# Side-chain edits in a nanobody against a sigma-70 factor

The target is a sigma-70 family RNA polymerase sigma factor from Cryobacterium.

Target sequence: MVTPLTGVSDQQKLMRSMASGSQAAFGLIYDQLSVPTFAICNHYLKSPAAVDEAMCGLWLYVWRNAAMLSGLGGSPWSIIIGTAERHAAYHAQTERLAREADISVVARR

Starting nanobody, numbered sequentially rather than by an antibody scheme: EVQLLESGGGEVQPGGSLRLSCAASFFVFFIWGMSWYRQAPGKQREWVSTIRKFGGTQYAESVKGRFTISRDNAKNTLYLQMSSLRAEDTAVYYCAKLRGFSRNPSSPSSVSYWGQGTLVTVKP

The two are predicted to dock like this:
């Protein structure tokens, strides 16, 4: 897994800048965490389409919730990685349940 | 879900110009590479141009010097400025969002989402 050497203080500064609307800060955060978050999504999900959808959703969530995430304390990178784990696992469970429902014809909730 | 909505197609005389637009929604537009593709009647979909998240651009040889790809990250919009249009440019043009880890942006396998397309017709 990723073992970034960026200090927690620097991580927090980037998160606050992103929370203030900085696209540049978001880009730097994405550049550092895209590989490990992709690896997490790819570990849990079976298709490239599902991985792409999960990556899009995760990073939209991070962008939209930057203020809340920056206020949690601790390591922002660890928080985003943990979010990616939960996000990917949820999508994998949802896809499994949808496949089971498709045996009886359609629709997932 | 990701939505890509093209507009700006139409009929134009040879040598004319058109600007295509692609409105993007439901993803963080500014961190993803974007491409234009086109498909002429009876032909395979072909790559036209790519713009990376930091603005680097690439073009197919057939359109270099005539087409310019650009993006407006504030408006979540991708553009293709086409000039010196030729009959060979007649096609349905597709906006495309690239996968984050594609090595070859000119390959259709690098595309995660396609738009619905907009028709460009260059009349004789």
């Amino acid at each position: 897994m990723v073992t970034p050497l960026t200090g927690v203080s620097d991580q927090q500064k980037l998160m606050r800048s992103m929370a203030s609307g900085s696209q540049a800060a978001f880009g730097l955060i994405y550049d550092q965490l895209s590989v490990p978050t992709f690896a997490i999504c790819n570990h849990y999900l079976k298709s490239p389409a599902a991985v792409d959808e999960a990556m899009c959703g995760l990073w939209l969530y991070v962008w939209r919730n930057a203020a809340m995430l920056s206020g949690l304390g601790g390591s922002p990178w660890s928080i985003i990685i943990g979010t990616a784990e939960r996000h990917a696992a949820y999508h994998a469970q949802t896809e499994r349940l949808a496949r089971e429902a498709d045996i009886s014809v359609v629709a997932r909730r | 879900e990701v939505q890509l909505l093209e507009s700006g197609g139409g009929e134009v005389q040879p040598g004319g110009s058109l600007r295509l637009s692609c409105a993007a929604s439901f993803f963080v537009f500014f961190i993803w590479g974007m491409s234009w593709y086109r498909q002429a009647p009876g032909k395979q979909r072909e790559w036209v141009s790519t713009i990376r998240k930091f603005g680097g651009t690439q073009y197919a040889e057939s359109v270099k010097g005539r087409f310019t790809i650009s993006r407006d990250n504030a408006k979540n919009t991708l553009y293709l400025q086409m000039s010196s249009l030729r009959a060979e440019d007649t096609a349905v043009y597709y906006c495309a969002k690239l996968r984050g880890f594609s090595r070859n942006p000119s390959s259709p396998s690098s595309v995660s989402y396609w738009g619905q397309g907009t028709l460009v017709t260059v009349k004789p």

All structures and binding changes here are computed predictions, not laboratory measurements.

## V28→L/I31→V

Benchmarked against the starting design, V28→L/I31→V ranks far lower for predicted binding. Both residues sit in the binder's CDR1 loop, where V28 nestles against target F26, L60 and W63, and I31 meets target F26 and Y30. The variant has no reliable placement on the target. Both edits preserve hydrophobicity, which suggests a problem of shape, though this pair alone cannot assign blame. The start remains the working design.

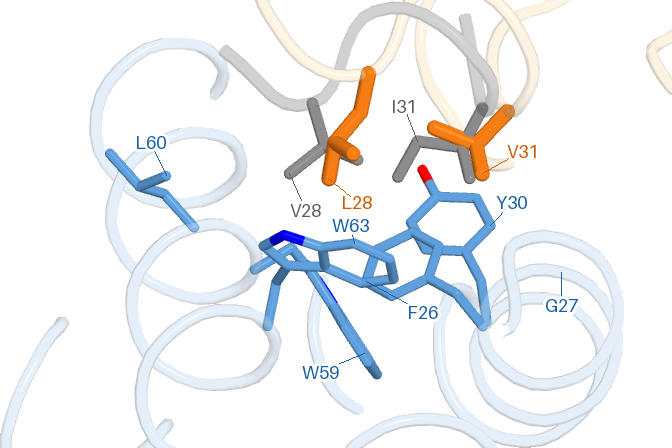
V28→L/I31→V near target F26, Y30, L60 and W63, with old side chains gray, new ones orange and target residues blue. Here and below, any dashes link polar atoms that lie close in one sampled model; a bond that most other predictions lack is treated as absent in the text.

## K97→M

The short version for K97→M: predicted binding is far worse. K97, in CDR3, lies against target C56, and with methionine no dependable complex emerges. Methionine keeps a long, flexible chain but drops the positive charge, which may matter with the target's acidic D52 nearby. K97 stays.

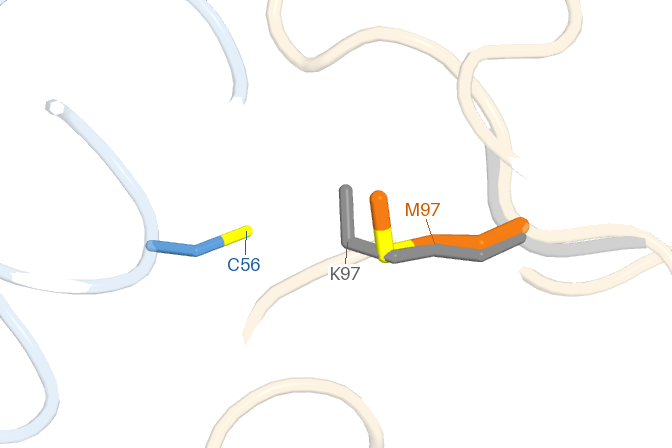
K97→M beside target C56, with the variant overlaid on the earlier design's pose.

## F54→I

On a quick pass, F54→I seems to hurt modelled binding. F54, in CDR2, only grazes target D31, yet the isoleucine variant cannot be placed with confidence. So faint a contact does not explain the loss. The edit is dropped.

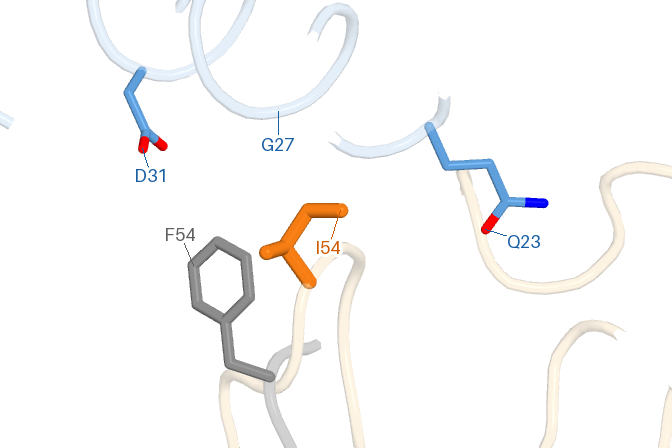
F54→I near target Q23, G27 and D31.

## G100→F

If you make G100→F, predicted binding goes up. This CDR3 glycine only brushes target Y30, whereas phenylalanine reaches target Y30, S34, F38 and M55, and its backbone hydrogen-bonds to target D52. The ring plausibly covers a largely hydrophobic patch that glycine leaves open.

The neighbours adjust too. Binder K97 takes over from R99 in forming a salt bridge with target D52, and binder S112 gains a hydrogen bond to that aspartate. G100→F enters the working design.

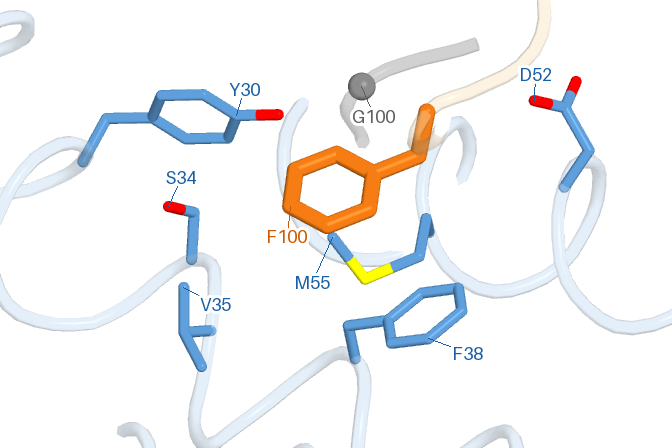
G100→F among target Y30, S34, F38, D52 and M55.

## F100→M

The predicted effect of F100→M on binding is about neutral. Methionine still touches target Y30, F38 and M55, although it loses target S34 and the backbone hydrogen bond to D52. Hydrophobic bulk therefore seems more important here than an aromatic ring. The working design keeps F100.

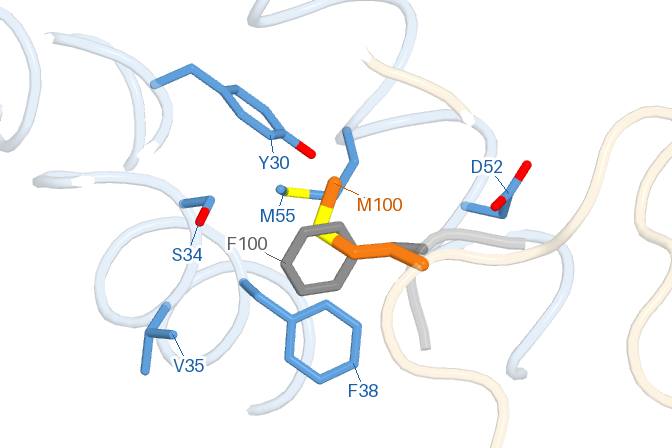
F100→M among target Y30, F38, D52 and M55.

## W32→K

Compared with the working design, W32→K ranks lower for predicted binding. The CDR1 tryptophan rests on target D52, M55 and C56, while lysine scarcely reaches C56. The binder shifts, gaining some contacts but pulling its V28 off target F26 and W63 and its I31 off target Y30. A charge may be unwelcome beside this mostly nonpolar patch. The edit is not kept.

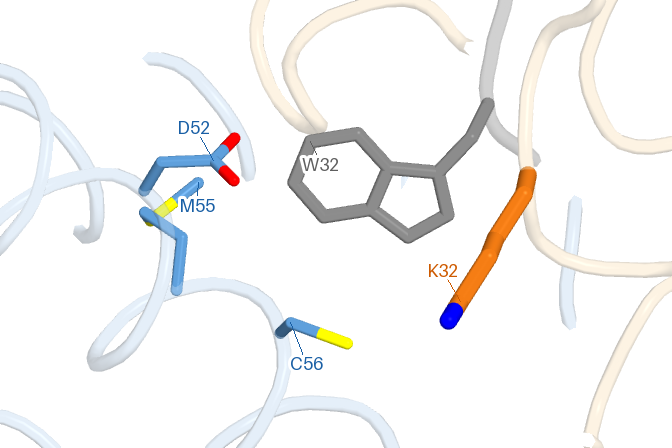
W32→K near target D52, M55 and C56.

## F30→W/L98→F

In short, F30→W/L98→F is expected to bind worse. In CDR1, F30 contacts target Q23, F26 and W63, and tryptophan loses W63. In CDR3, residue 98 only skims target D52 either way. The larger ring at 30 may fit poorly, but contacts also shuffle around binder W32 and F100, and neither edit is tested alone. Both are dropped.

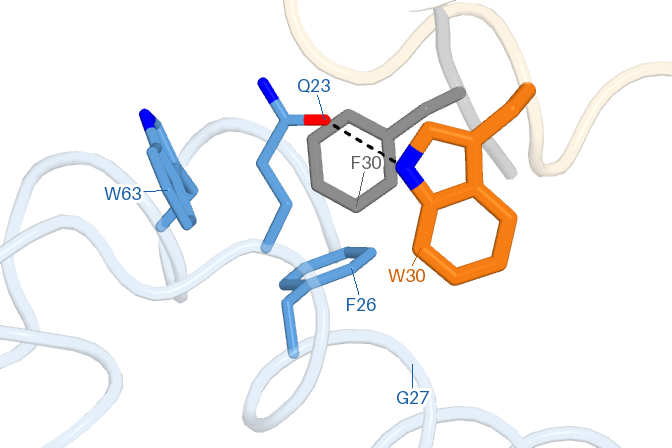
F30→W beside target Q23, F26 and W63.

## F26→L

At a glance, binder F26→L seems neutral for predicted binding. Both side chains make only glancing contact with target L60 and R64, so this CDR1 position probably contributes little from the edge of the interface. The working design is unchanged.

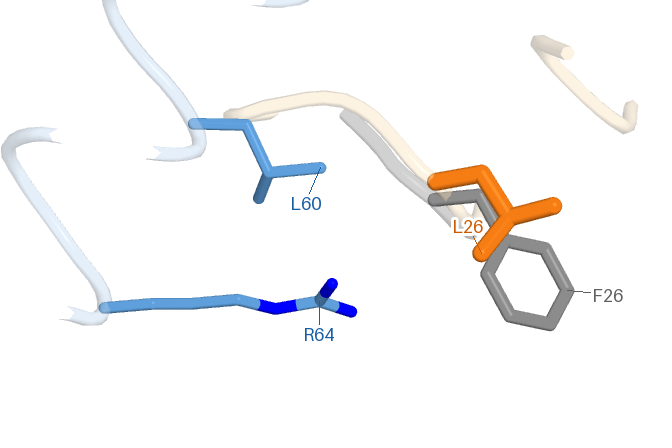
Binder F26→L near target L60 and R64.

## F101→R

Make F101→R, and modelled binding goes up. This CDR3 residue trades contact with target F38 for V35. Meanwhile, binder F100 also reaches target V35, and binder R99 gains a hydrogen bond to the backbone of target P48. The new arginine forms no salt bridge, so the benefit may come from how the loop settles. R101 is carried forward.

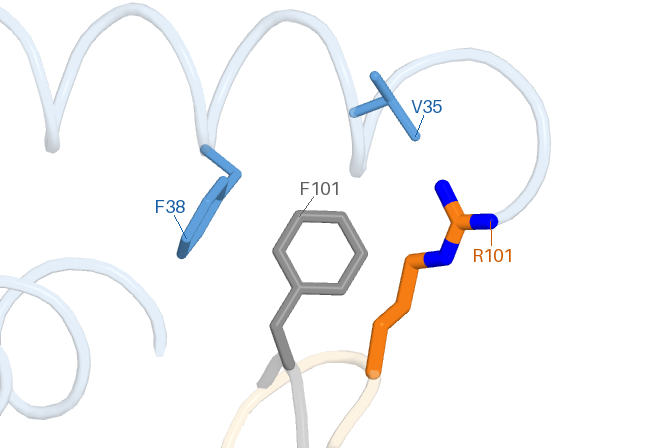
F101→R beside target V35 and F38.

## V28→L

The effect of V28→L on predicted binding is strongly negative. Valine fits against target F26, L60 and W63, while leucine leaves the binder without a convincing docked position. This edit is thus damaging even without I31→V. Leucine is longer and branches farther from the backbone, which may crowd a snug site. V28 stays.

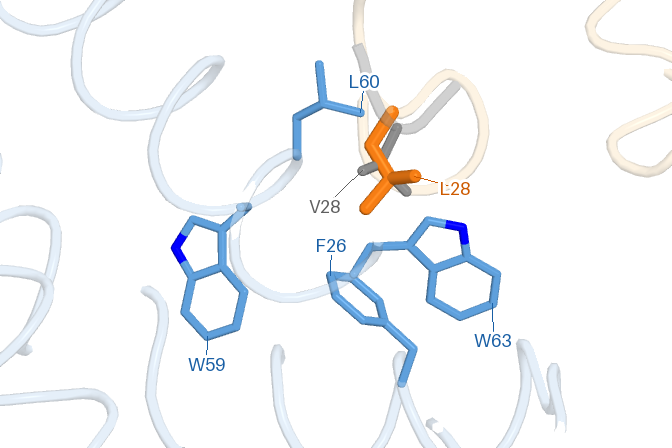
V28→L among target F26, W59, L60 and W63.

## V28→T/K53→I

Set against the working design, V28→T/K53→I ranks lower for computed binding. Threonine keeps target L60 but loses target F26 and W63. In CDR2, isoleucine gives up K53's salt bridge with target D31 and finds no stable partner, and the binder shifts. Either a polar hydroxyl in a hydrophobic site or the missing charge pair could be responsible. Neither edit is kept.

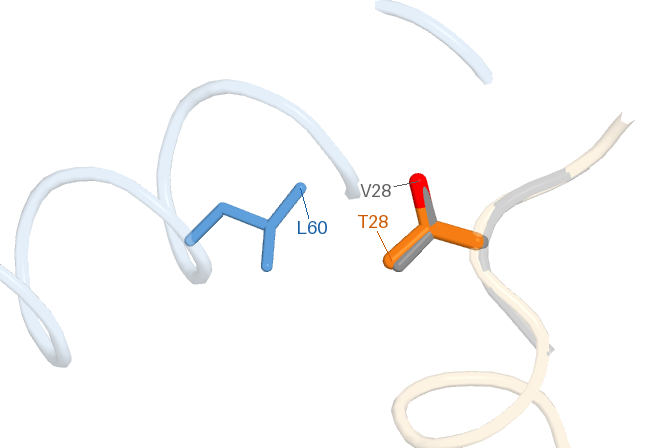
V28→T beside target L60, with the old binder overlaid on the new pose.

## W32→V

The short version for W32→V: little predicted change in binding. Valine loses tryptophan's contacts with target M55 and C56, but binder F100 moves toward target D52 and C56, and binder R101 picks up target F38. CDR3 appears to compensate, making the large ring dispensable. The working design retains W32.

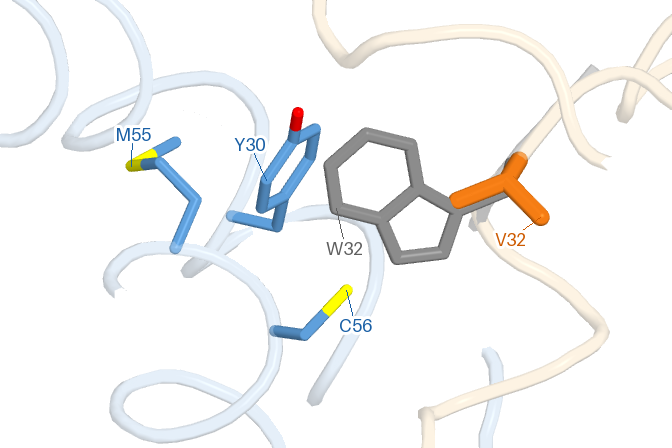
W32→V near target Y30, M55 and C56.

## K53→G/S112→N

On a quick pass, K53→G/S112→N seems to hurt predicted binding badly. Glycine cannot make K53's salt bridge with target D31, and asparagine adds bulk where S112, in CDR3, sits against target D52. Either could matter, and there is no trustworthy model of the complex to inspect. Both edits are discarded.

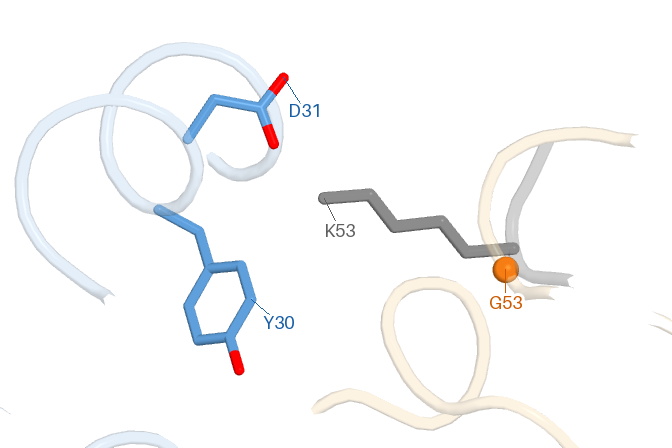
K53→G near target Y30 and D31, with the variant overlaid on the earlier design's pose.

## F100→N

If you make F100→N, expected binding goes down. Asparagine hydrogen-bonds to target Y30 and still meets F38, but loses target S34, V35 and M55. Binder R99 also loses its hydrogen bond to target P48. Since methionine is tolerated here, the likely lesson is that a new polar bond does not replace broad hydrophobic contact. F100 stays.

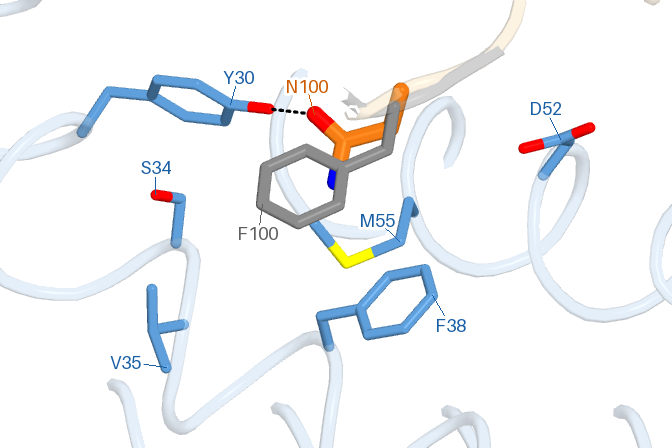
F100→N among target Y30, S34, V35, F38 and M55.

## S112→D

The computed effect of S112→D on binding is strongly negative. Serine lies against target D52, so aspartate would bring two negative charges together. Repulsion is plausible, as is crowding, but the variant's placement is too uncertain to tell. The edit is dropped.

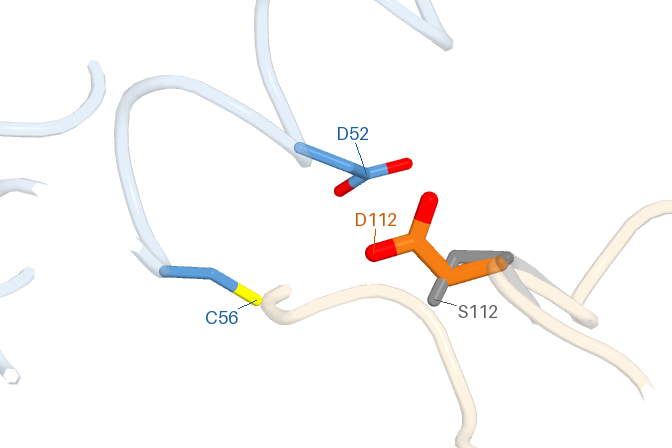
S112→D near target D52 and C56, with the variant overlaid on the earlier design's pose.

## S112→K

Benchmarked against the working design, S112→K ranks far lower for predicted binding. Lysine could in principle pair with serine's neighbour, target D52, yet no credible complex results. With both charges faring badly, as does the variant containing neutral asparagine, limited room is the simplest inference. S112 stays.

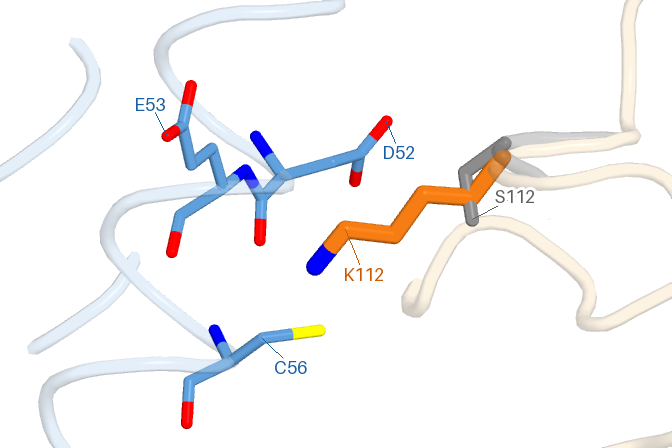
S112→K near target D52, E53 and C56, with the variant overlaid on the earlier design's pose.

## R99→H

In short, R99→H is predicted to bind about as well. The CDR3 arginine hydrogen-bonds to the backbone of target P48 and leans on target D52, while histidine only brushes both. Those interactions apparently add little, a reminder that a visible hydrogen bond need not be an important one. R99 is retained.

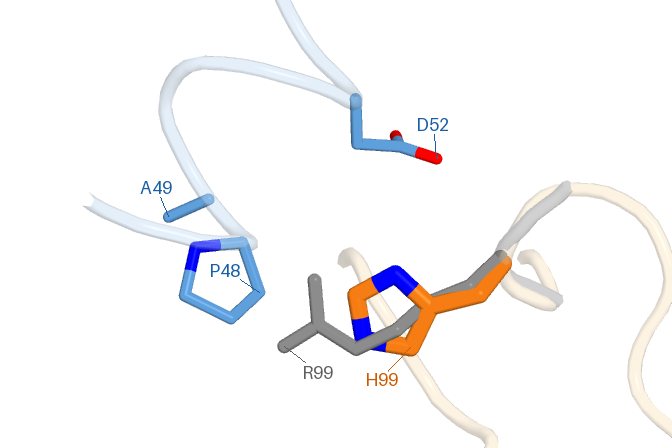
R99→H near target P48, A49 and D52.

## W32→S/R101→F

At a glance, W32→S/R101→F seems to help predicted binding. Serine gives up tryptophan's contacts with target M55 and C56, while phenylalanine spreads across target S34, V35 and F38, where arginine meets only V35. Binder F100 trades target S34 and V35 for D52 and C56, and binder V28 gains target W59.

Arginine outranks phenylalanine at 101 when W32 is present, so context may matter. A small residue at 32 could let F100 move over, as it does with valine, leaving room for F101. Neither edit can take the credit alone, and both enter the working design.

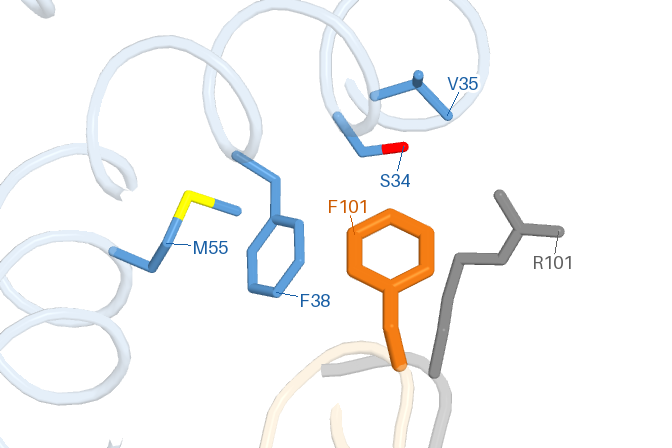
R101→F among target S34, V35, F38 and M55.

## I31→M

Make I31→M, and predicted binding falls sharply. Isoleucine sits against target F26 and Y30, whereas methionine keeps F26 but leaves Y30 for target W59 and W63. Binder V28 then loses target F26 and W59, and binder F27 loses target C56. The longer chain seems to intrude on V28's site. I31 stays.

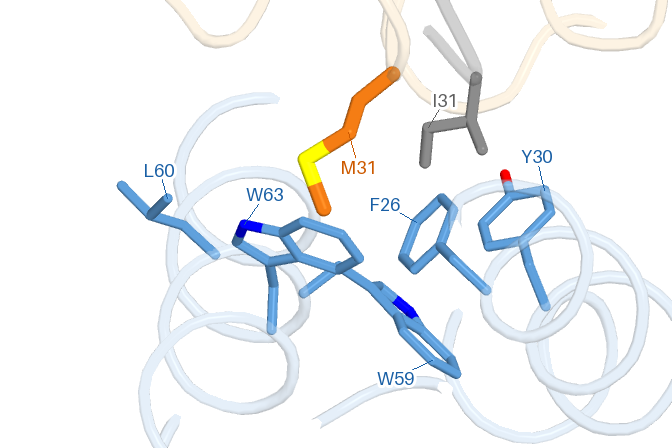
I31→M among target F26, Y30, W59 and W63.

## What this target wants from a binder

The best design overall is the W32→S/R101→F variant. Because position 101 returns to phenylalanine, it differs from the start only by W32→S/G100→F. It ranks far above the start for predicted binding, and its modelled interface is moderately confident.

Final sequence: EVQLLESGGGEVQPGGSLRLSCAASFFVFFISGMSWYRQAPGKQREWVSTIRKFGGTQYAESVKGRFTISRDNAKNTLYLQMSSLRAEDTAVYYCAKLRFFSRNPSSPSSVSYWGQGTLVTVKP

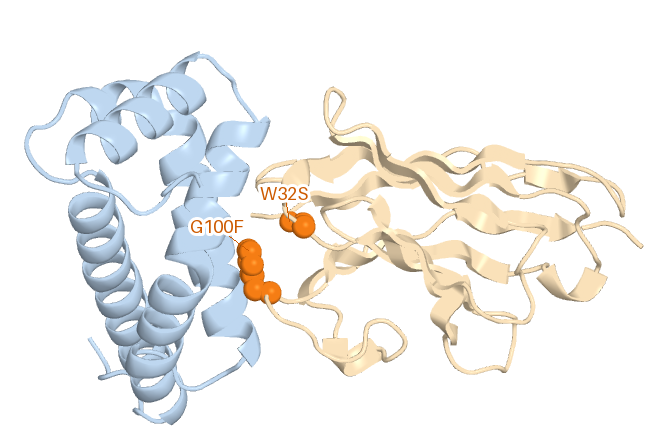
The whole final complex, with the target pale blue, the binder pale orange and the side chains that differ from the start as orange spheres.

The predictions favor a closely fitted hydrophobic CDR1 against target F26, Y30, W59, L60 and W63. That means compact, beta-branched V28 and I31 on the binder, with F30 alongside and F27 reaching target C56. In CDR3, they favor a large hydrophobic residue at 100, phenylalanine or methionine, over target Y30, F38 and M55. The best-ranked combination joins F100 with F101 and a small serine at 32.

On the polar side, the favored design pairs binder K53 with target D31, although K53 is never edited alone, and sets binder K97 and a small S112 against target D52. Binder positions 26 and 99 tolerate the substitutions tried.

The predictions argue against longer chains at binder positions 28 and 31, lysine at 32, isoleucine at 54, loss of the lysine at 97, glycine or asparagine at 100, and added bulk or charge at 112.